# Reshaping a Nanobody Interface on a Phage Tail Assembly Protein

The target is a phage tail assembly protein from Fusobacteriaceae, and the binder is a nanobody; each chain is numbered sequentially.

Target sequence: MKETNETEDKNIEEKAETQPKNIKPKIELKEDKVIVTLGGPITFNGEKIGKIELDFNSITGAEICEAESESLGKFFTPLPDVNYSTAYQAAIAAKASGIPFEAILELKSKDFRVITECTKGFLLG

Starting nanobody sequence: QVQLVESGGGSVQAGGSLRLSCAASGRTISDFDMAWFRQAPGKERENVAVILRVEDTEYYAESVKGRFTISRDNAKNTVYLQMNSLKPEDTAVYYCAAADKPLYRFGSAEKYDYWGQGTQVTVSS

Co-folded model of the target and the binder:
Amino acid sequence: MKETNETEDKNIEEKAETQPKNIKPKIELKEDKVIVTLGGPITFNGEKIGKIELDFNSITGAEICEAESESLGKFFTPLPDVNYSTAYQAAIAAKASGIPFEAILELKSKDFRVITECTKGFLLG
Amino acid sequence: QVQLVESGGGSVQAGGSLRLSCAASGRTISDFDMAWFRQAPGKERENVAVILRVEDTEYYAESVKGRFTISRDNAKNTVYLQMNSLKPEDTAVYYCAAADKPLYRFGSAEKYDYWGQGTQVTVSS
Repeated sequence: MKETNETEDKNIEEKAETQPKNIKPKIELKEDKVIVTLGGPITFNGEKIGKIELDFNSITGAEICEAESESLGKFFTPLPDVNYSTAYQAAIAAKASGIPFEAILELKSKDFRVITECTKGFLLG
Repeated sequence: QVQLVESGGGSVQAGGSLRLSCAASGRTISDFDMAWFRQAPGKERENVAVILRVEDTEYYAESVKGRFTISRDNAKNTVYLQMNSLKPEDTAVYYCAAADKPLYRFGSAEKYDYWGQGTQVTVSS
């Protein structure tokens, strides 16, 4: 049985959609920071997250080590280069944004892919 | 290796429109982050627009927002820049560029590996 989340919008053609799933995140540059406006905002611990600011230049060596430990502890991925691990990229994005790792993991897929791809760009140099 | 050839430049009156094309050969543009840059006489090359391979995420320089649109057609292996409401300040040589590695500093020219020869756009009052 389909849920009732469509009643608000009456978007009859796509009853599985509570909001447009095809909304792309928007991206901006502010100096050395990447600003991602989420296509699918989320709520985490009562706080609405609709924009993520990635400040890669702020990340310390300790934070890199913590990100690696956190990602492997939750998602073991035996890759030759951890920089290609999506979980690691998400953990690094958490450090760069101050957004908890768990909140990054709750992002909608399009937003998550943009966030991790930008982070991969930082990690690969 | 990928080779980029721009076309569609020319002279136009202020308020007019032009569509630039960047035909790629050698490799598919879906493997790259793609961008348009421009250089006016006596000025440094500046980013105009970017389309990331991830989710076709678009970025525009503030000076062209709402007037220019970047797009890609993977079947034709071609990137486009639709330029509307042209101003004399838009007069420049326009370059297509491609980055092999994912980018986070996607507005910075030094991050792009492959460049076209450029096409002249002249906007008269």

Every structure, contact and change in binding described here is a computational estimate, not a measurement.

## CDR2 beside Lys24

Trial 1 makes one swap in CDR2, Asp56Ser. As for this swap, the binder is predicted to end up binding far worse, so the working design remains the starting nanobody. Asp56 sits beside the target's Lys24 and hydrogen-bonds to it through its own backbone. With serine, the model no longer settles on a placement for the binder. A likely factor is charge: aspartate's negative side chain suits a neighborhood containing a lysine, and serine is neutral.

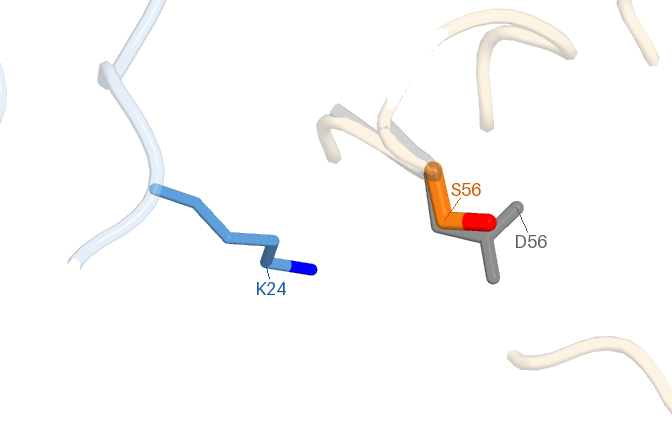
Asp56Ser beside target Lys24, with the old side chain in gray, the new one in orange and the target in blue. Each close-up shows one of several predicted models, with close polar atoms joined by dashes; the text follows the consensus of the predictions, so the two can differ.

Trial 2 pairs two CDR2 swaps, Leu52Phe + Asp56Arg. Predicted binding deteriorates sharply versus the working design, which stays as it was. Leu52 only grazes the target's Ile27, while Asp56 again holds Lys24 through its backbone. Neither new residue is placed reliably. Arginine at 56 would bring positive charge toward a positive lysine, which probably hurts, but the larger phenylalanine arrives at the same time and the two effects cannot be separated.

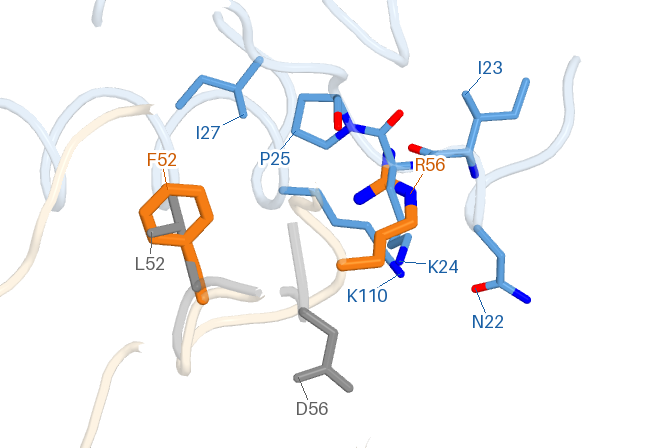
Leu52Phe + Asp56Arg near target residues Lys24, Pro25 and Ile27.

## The strands from Ile27 to Val34 and the loop between them

Trial 3 spans two loops: Leu52His + Glu58Lys in CDR2, and Tyr104Phe + Phe106Ala in CDR3. The prediction is a much worse binder, and none of the four swaps is kept. In the working design, Glu58 forms a salt bridge with target Lys24, Tyr104 rests against Phe56, Gly121 and Phe122, and Phe106 covers Ile27, Leu29 and Val34. The variant has no dependable pose. Trading Phe106 for small alanine removes greasy surface, and Glu58Lys sets like charges against each other. Either could contribute, and the trial cannot say which matters more.

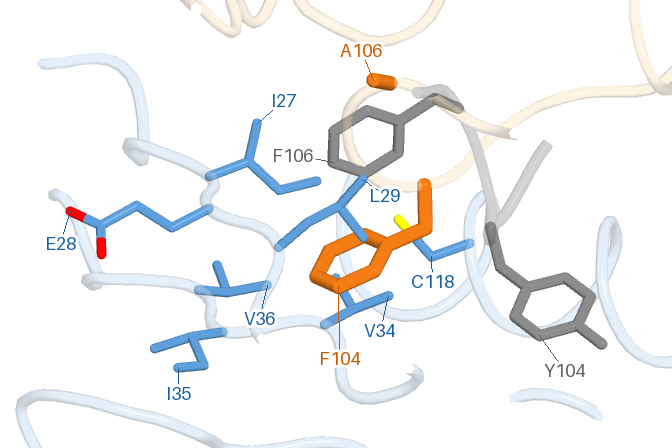
Tyr104Phe and Phe106Ala near target residues Ile27, Leu29 and Val34.

Trial 4 returns to CDR2 with a single swap, Tyr59Arg. The variant is scored against the working design, and its predicted binding is judged far worse; Tyr59 stays. This tyrosine lies along the target strand, touching Ile27, Glu28 and Leu29. Arginine could in principle pair with Glu28, yet the model finds no stable arrangement. The inference is that two greasy neighbors favor a broad aromatic ring over a charged chain.

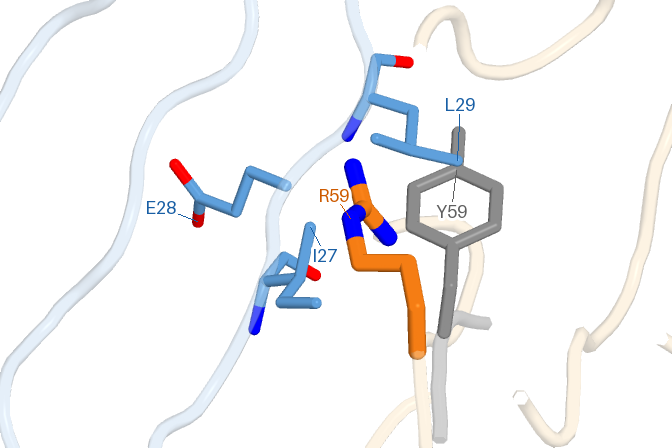
Tyr59Arg against target residues Ile27, Glu28 and Leu29.

Trial 5 moves to CDR3 with Arg105Gly. As for this swap, the binder is expected to end up binding far worse, and the working design does not change. Arg105 forms a salt bridge with Asp32, in a loop of the target. Glycine has no side chain to answer that negative charge, which plausibly accounts for much of the loss of a trustworthy pose.

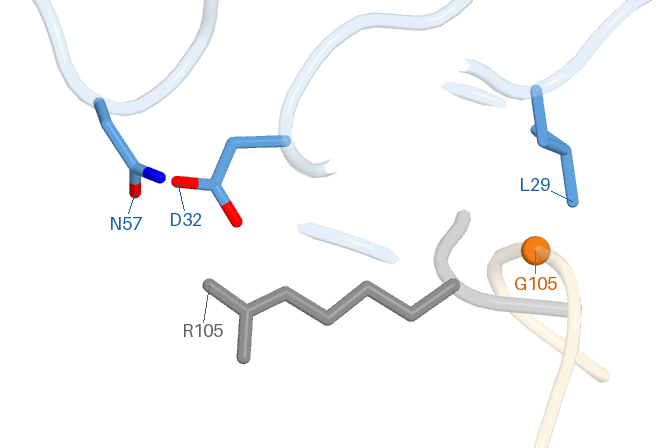
Arg105Gly near target residues Leu29, Asp32 and Asn57.

Trial 6 combines two CDR3 swaps, Tyr104Phe + Phe106Val. Predicted binding deteriorates greatly versus the working design, so both original aromatics remain. Tyr104 loses only its hydroxyl, keeping its ring; Phe106 loses its ring entirely, leaving a smaller side chain to cover Ile27, Leu29 and Val34. The loss of aromatic surface at 106 is a reasonable suspect, but the pairing leaves the cause open.

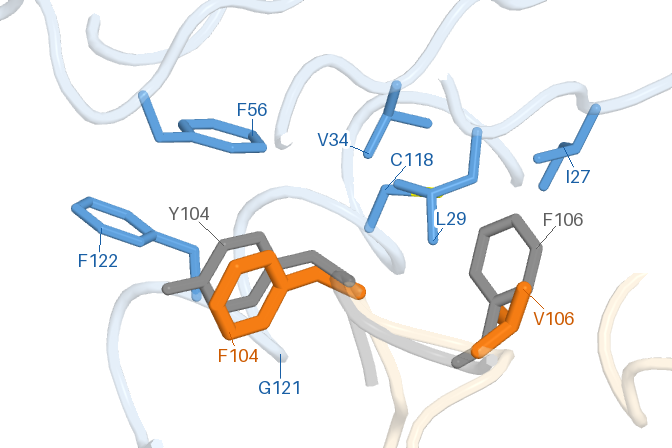
Tyr104Phe + Phe106Val among target residues Leu29, Val34, Phe56 and Phe122.

## The Arg113 helix and the target's C-terminal end

Trial 7 tests Glu55Leu in CDR2. The computed result is a much worse binder, and Glu55 is retained. Glu55 lies over Lys110, Arg113 and Val114 on a target helix, with a salt bridge to Arg113. Leucine is greasy and uncharged, so it can neither pair with the arginine nor offer any polar group to this mostly basic patch. That mismatch probably explains why the pose falls apart.

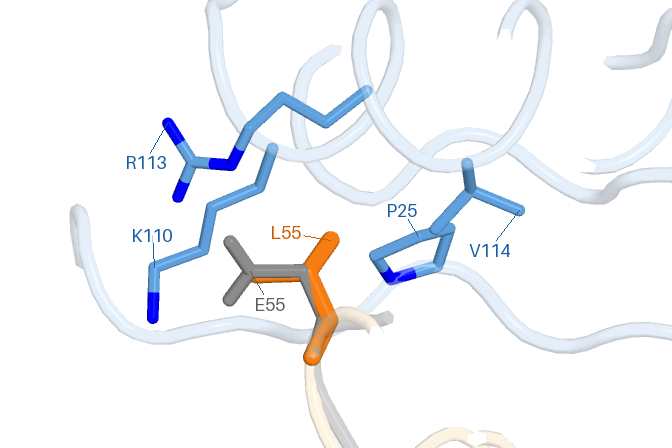
Glu55Leu over target residues Lys110, Arg113 and Val114.

Trial 8 changes one CDR3 residue, Lys101Glu. The variant is scored against the working design, and its predicted binding is judged far worse; Lys101 stays. The swap reverses a charge, yet Lys101 makes only slight contact with target Leu124. The listed contacts do not explain so large a loss.

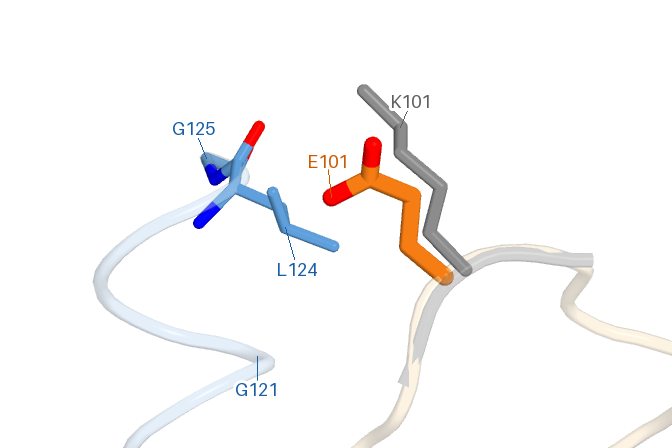
Lys101Glu near target residues Gly121, Leu124 and Gly125.

Trial 9 joins CDR2 and CDR3 swaps, Glu55Ser + Tyr104Phe. As for this pair, the binder is predicted to end up binding far worse, and neither swap is adopted. Serine is polar but short and uncharged, so it cannot replace the salt bridge to Arg113. Phenylalanine keeps the ring at 104 without the hydroxyl. The loss at 55 offers a plausible reason, though the trial does not isolate it.

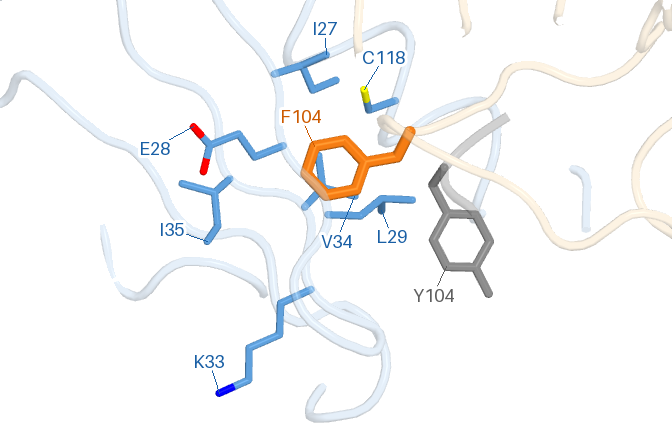
Tyr104Phe near target residues Leu29, Val34 and Cys118.

Trial 10 makes four swaps: Glu55Leu + Tyr59Arg in CDR2, and Tyr104Phe + Phe106Tyr in CDR3. Predicted binding deteriorates severely versus the working design, which is again unchanged. Glu55Leu and Tyr59Arg each brought a large predicted loss when tried alone, so their failure together is unsurprising. Tyrosine at 106 keeps an aromatic ring, but this combination cannot show whether that position tolerates it.

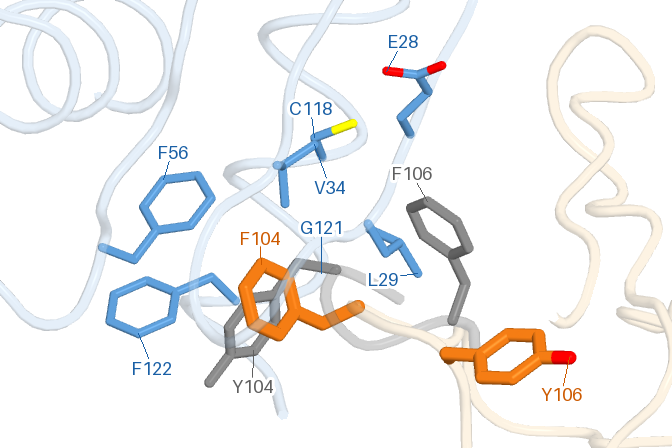
Tyr104Phe + Phe106Tyr near target residues Leu29, Val34, Phe56 and Phe122.

## CDR2 over Pro25 and Ile27

Trial 11 is the single CDR2 swap Thr57Val. The prediction is a better binder, and Val57 enters the working design. Thr57 touches Ile27; Val57 touches both Ile27 and Pro25. Exchanging a hydroxyl for a methyl group plausibly suits these nonpolar neighbors. Elsewhere, Tyr104 now also meets Cys118, and the side chain of Lys111 hydrogen-bonds to the backbone of target Gly125.

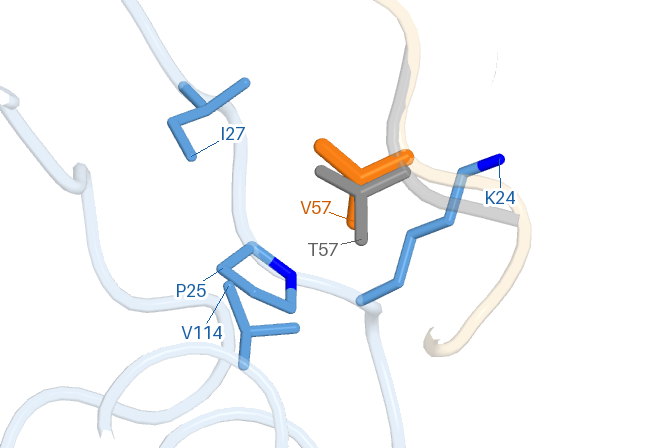
Thr57Val near target residues Lys24, Pro25 and Ile27.

Trial 12 changes the next residue, Glu58Arg. The variant is scored against the working design, and its predicted binding is judged far worse, so Glu58 stays. In the current model Glu58 makes only light contact with Lys24 and Ile27, without the earlier salt bridge. Even so, replacing a negative side chain with a positive one near Lys24 should introduce repulsion, a likely contributor to the lost pose.

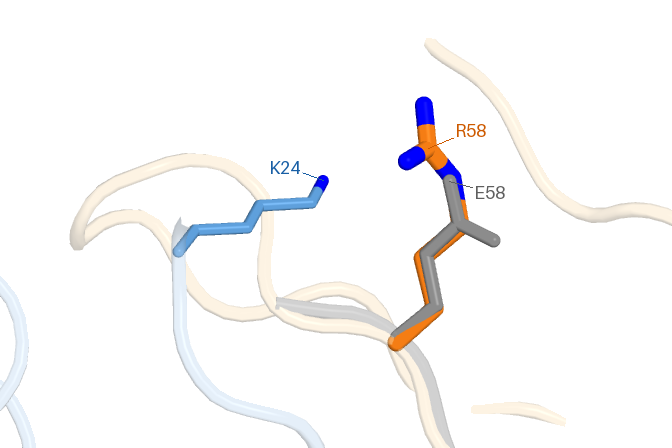
Glu58Arg beside target Lys24.

## Residue 55 on the basic helix

Trial 13 pairs Glu55Tyr in CDR2 with Leu103Ile in CDR3. As for this pair, the binder is predicted to end up binding better, and both swaps are carried forward. Tyr55 gives up the salt bridge to Arg113 but lies against Lys24, Lys110 and Arg113, and its backbone hydrogen-bonds to Lys24. A broad, polar aromatic plausibly suits the long basic side chains here. Ile103 still touches Cys118 only lightly, as Leu103 did, so its share of the gain is unclear. Val57 also gains contact with Lys24.

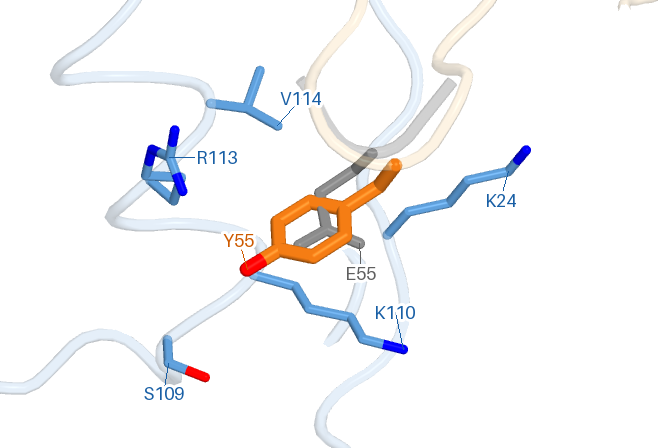
Glu55Tyr over target residues Lys24, Lys110 and Arg113.

Trial 14 makes four swaps: Tyr55Asp + Tyr59Lys in CDR2, and Ile103Phe + Lys111Ser in CDR3. Predicted binding deteriorates drastically versus the working design, and all four are dropped. Asp55 restores a negative charge but lacks tyrosine's reach and ring. Lys59 takes an aromatic away from Ile27 and Leu29, and Ser111 is too short to stand in for lysine near Gly125. Any of these may contribute to the failed pose; none can be singled out.

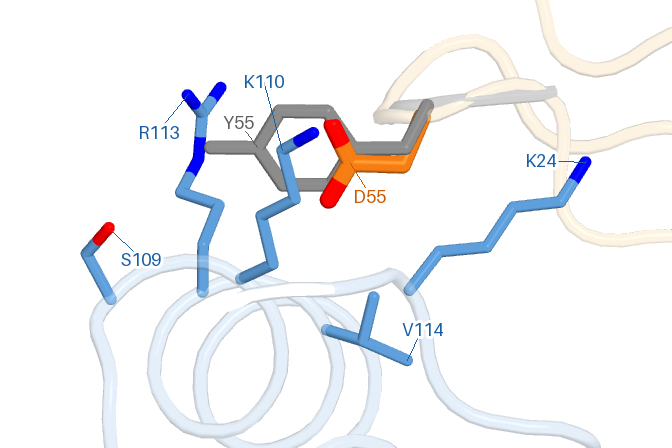
Tyr55Asp near target residues Lys24, Lys110 and Arg113.

## CDR3 around Asp32

Trial 15 combines Asp33Asn in CDR1 with Arg105Pro + Gly107Thr + Ser108Arg in CDR3. The computed result is a better binder, and all four become part of the working design. By this stage Arg105 only brushes Asn57, its salt bridge to Asp32 already gone. Arg108 now forms one with Asp32, while Thr107 touches Leu29. Tyr104 hydrogen-bonds through its side chain to Asp32's backbone, though it loses Cys118, and the binder's Arg53 pairs with target Glu117. Restoring a positive partner for Asp32 is an appealing explanation, but the four swaps are not separated.

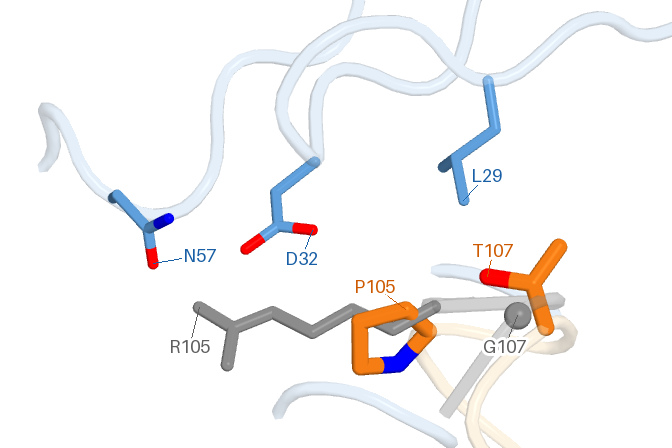
Arg105Pro and Gly107Thr near target residues Leu29, Asp32 and Asn57.

Trial 16 alters Leu52Gly + Arg53Ser in CDR2 and Tyr104Thr + Phe106Leu in CDR3. The variant is scored against the working design, and its predicted binding is judged far worse; all four are rejected. Together they remove Leu52's contact with Ile27, Arg53's salt bridge to Glu117 and two aromatic rings. Losing so much surface and charge pairing at once plausibly undoes the pose, without revealing which loss weighs most.

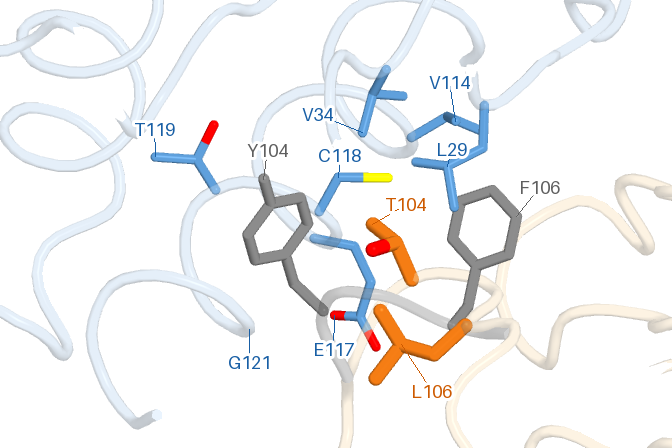
Tyr104Thr and Phe106Leu near target residues Leu29, Val34, Cys118 and Gly121.

## The finished interface

The best design overall is the one formed in trial 15. It carries Asp33Asn, Glu55Tyr, Thr57Val, Leu103Ile, Arg105Pro, Gly107Thr and Ser108Arg, and is predicted to bind far better than the starting nanobody.

Final nanobody sequence: QVQLVESGGGSVQAGGSLRLSCAASGRTISDFNMAWFRQAPGKERENVAVILRVYDVEYYAESVKGRFTISRDNAKNTVYLQMNSLKPEDTAVYYCAAADKPIYPFTRAEKYDYWGQGTQVTVSS

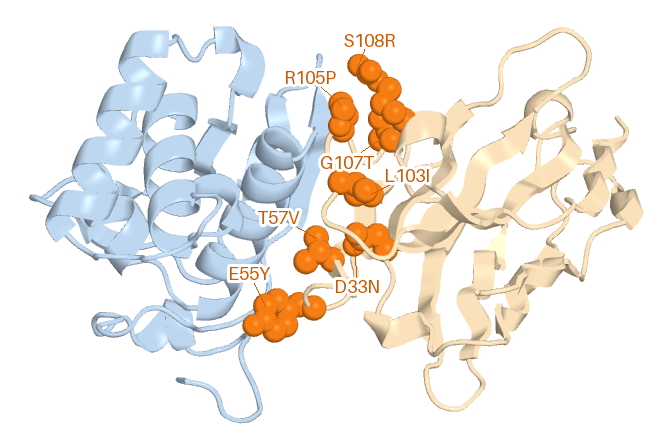
The whole final complex, with the target in pale blue, the binder in pale orange and the side chains that differ from the start as orange spheres.

## What this target wants from a binder

The predictions favor a greasy, partly aromatic center with matched charges around it. In CDR2, Tyr59 should stay aromatic over Ile27 and Leu29, since arginine alone is heavily penalized. Position 57 favors valine against Pro25 and Ile27, the clearest single gain. Position 55 favors tyrosine over the basic helix, with the caution that it was tested alongside Leu103Ile; leucine there is a poor choice.

Near Lys24, the predictions favor keeping Asp56 and Glu58 and avoiding positive replacements. Target Asp32 appears to want a positive partner, first Arg105 and later Arg108, while Arg53 offers the same service to Glu117.

In CDR3, Tyr104 and Phe106 cover much of the nonpolar surface and are best retained. Every replacement at either position came with other swaps, so how strict each requirement is remains uncertain. Lys101 also deserves caution: reversing its charge is predicted to be very costly, for reasons the contacts do not reveal.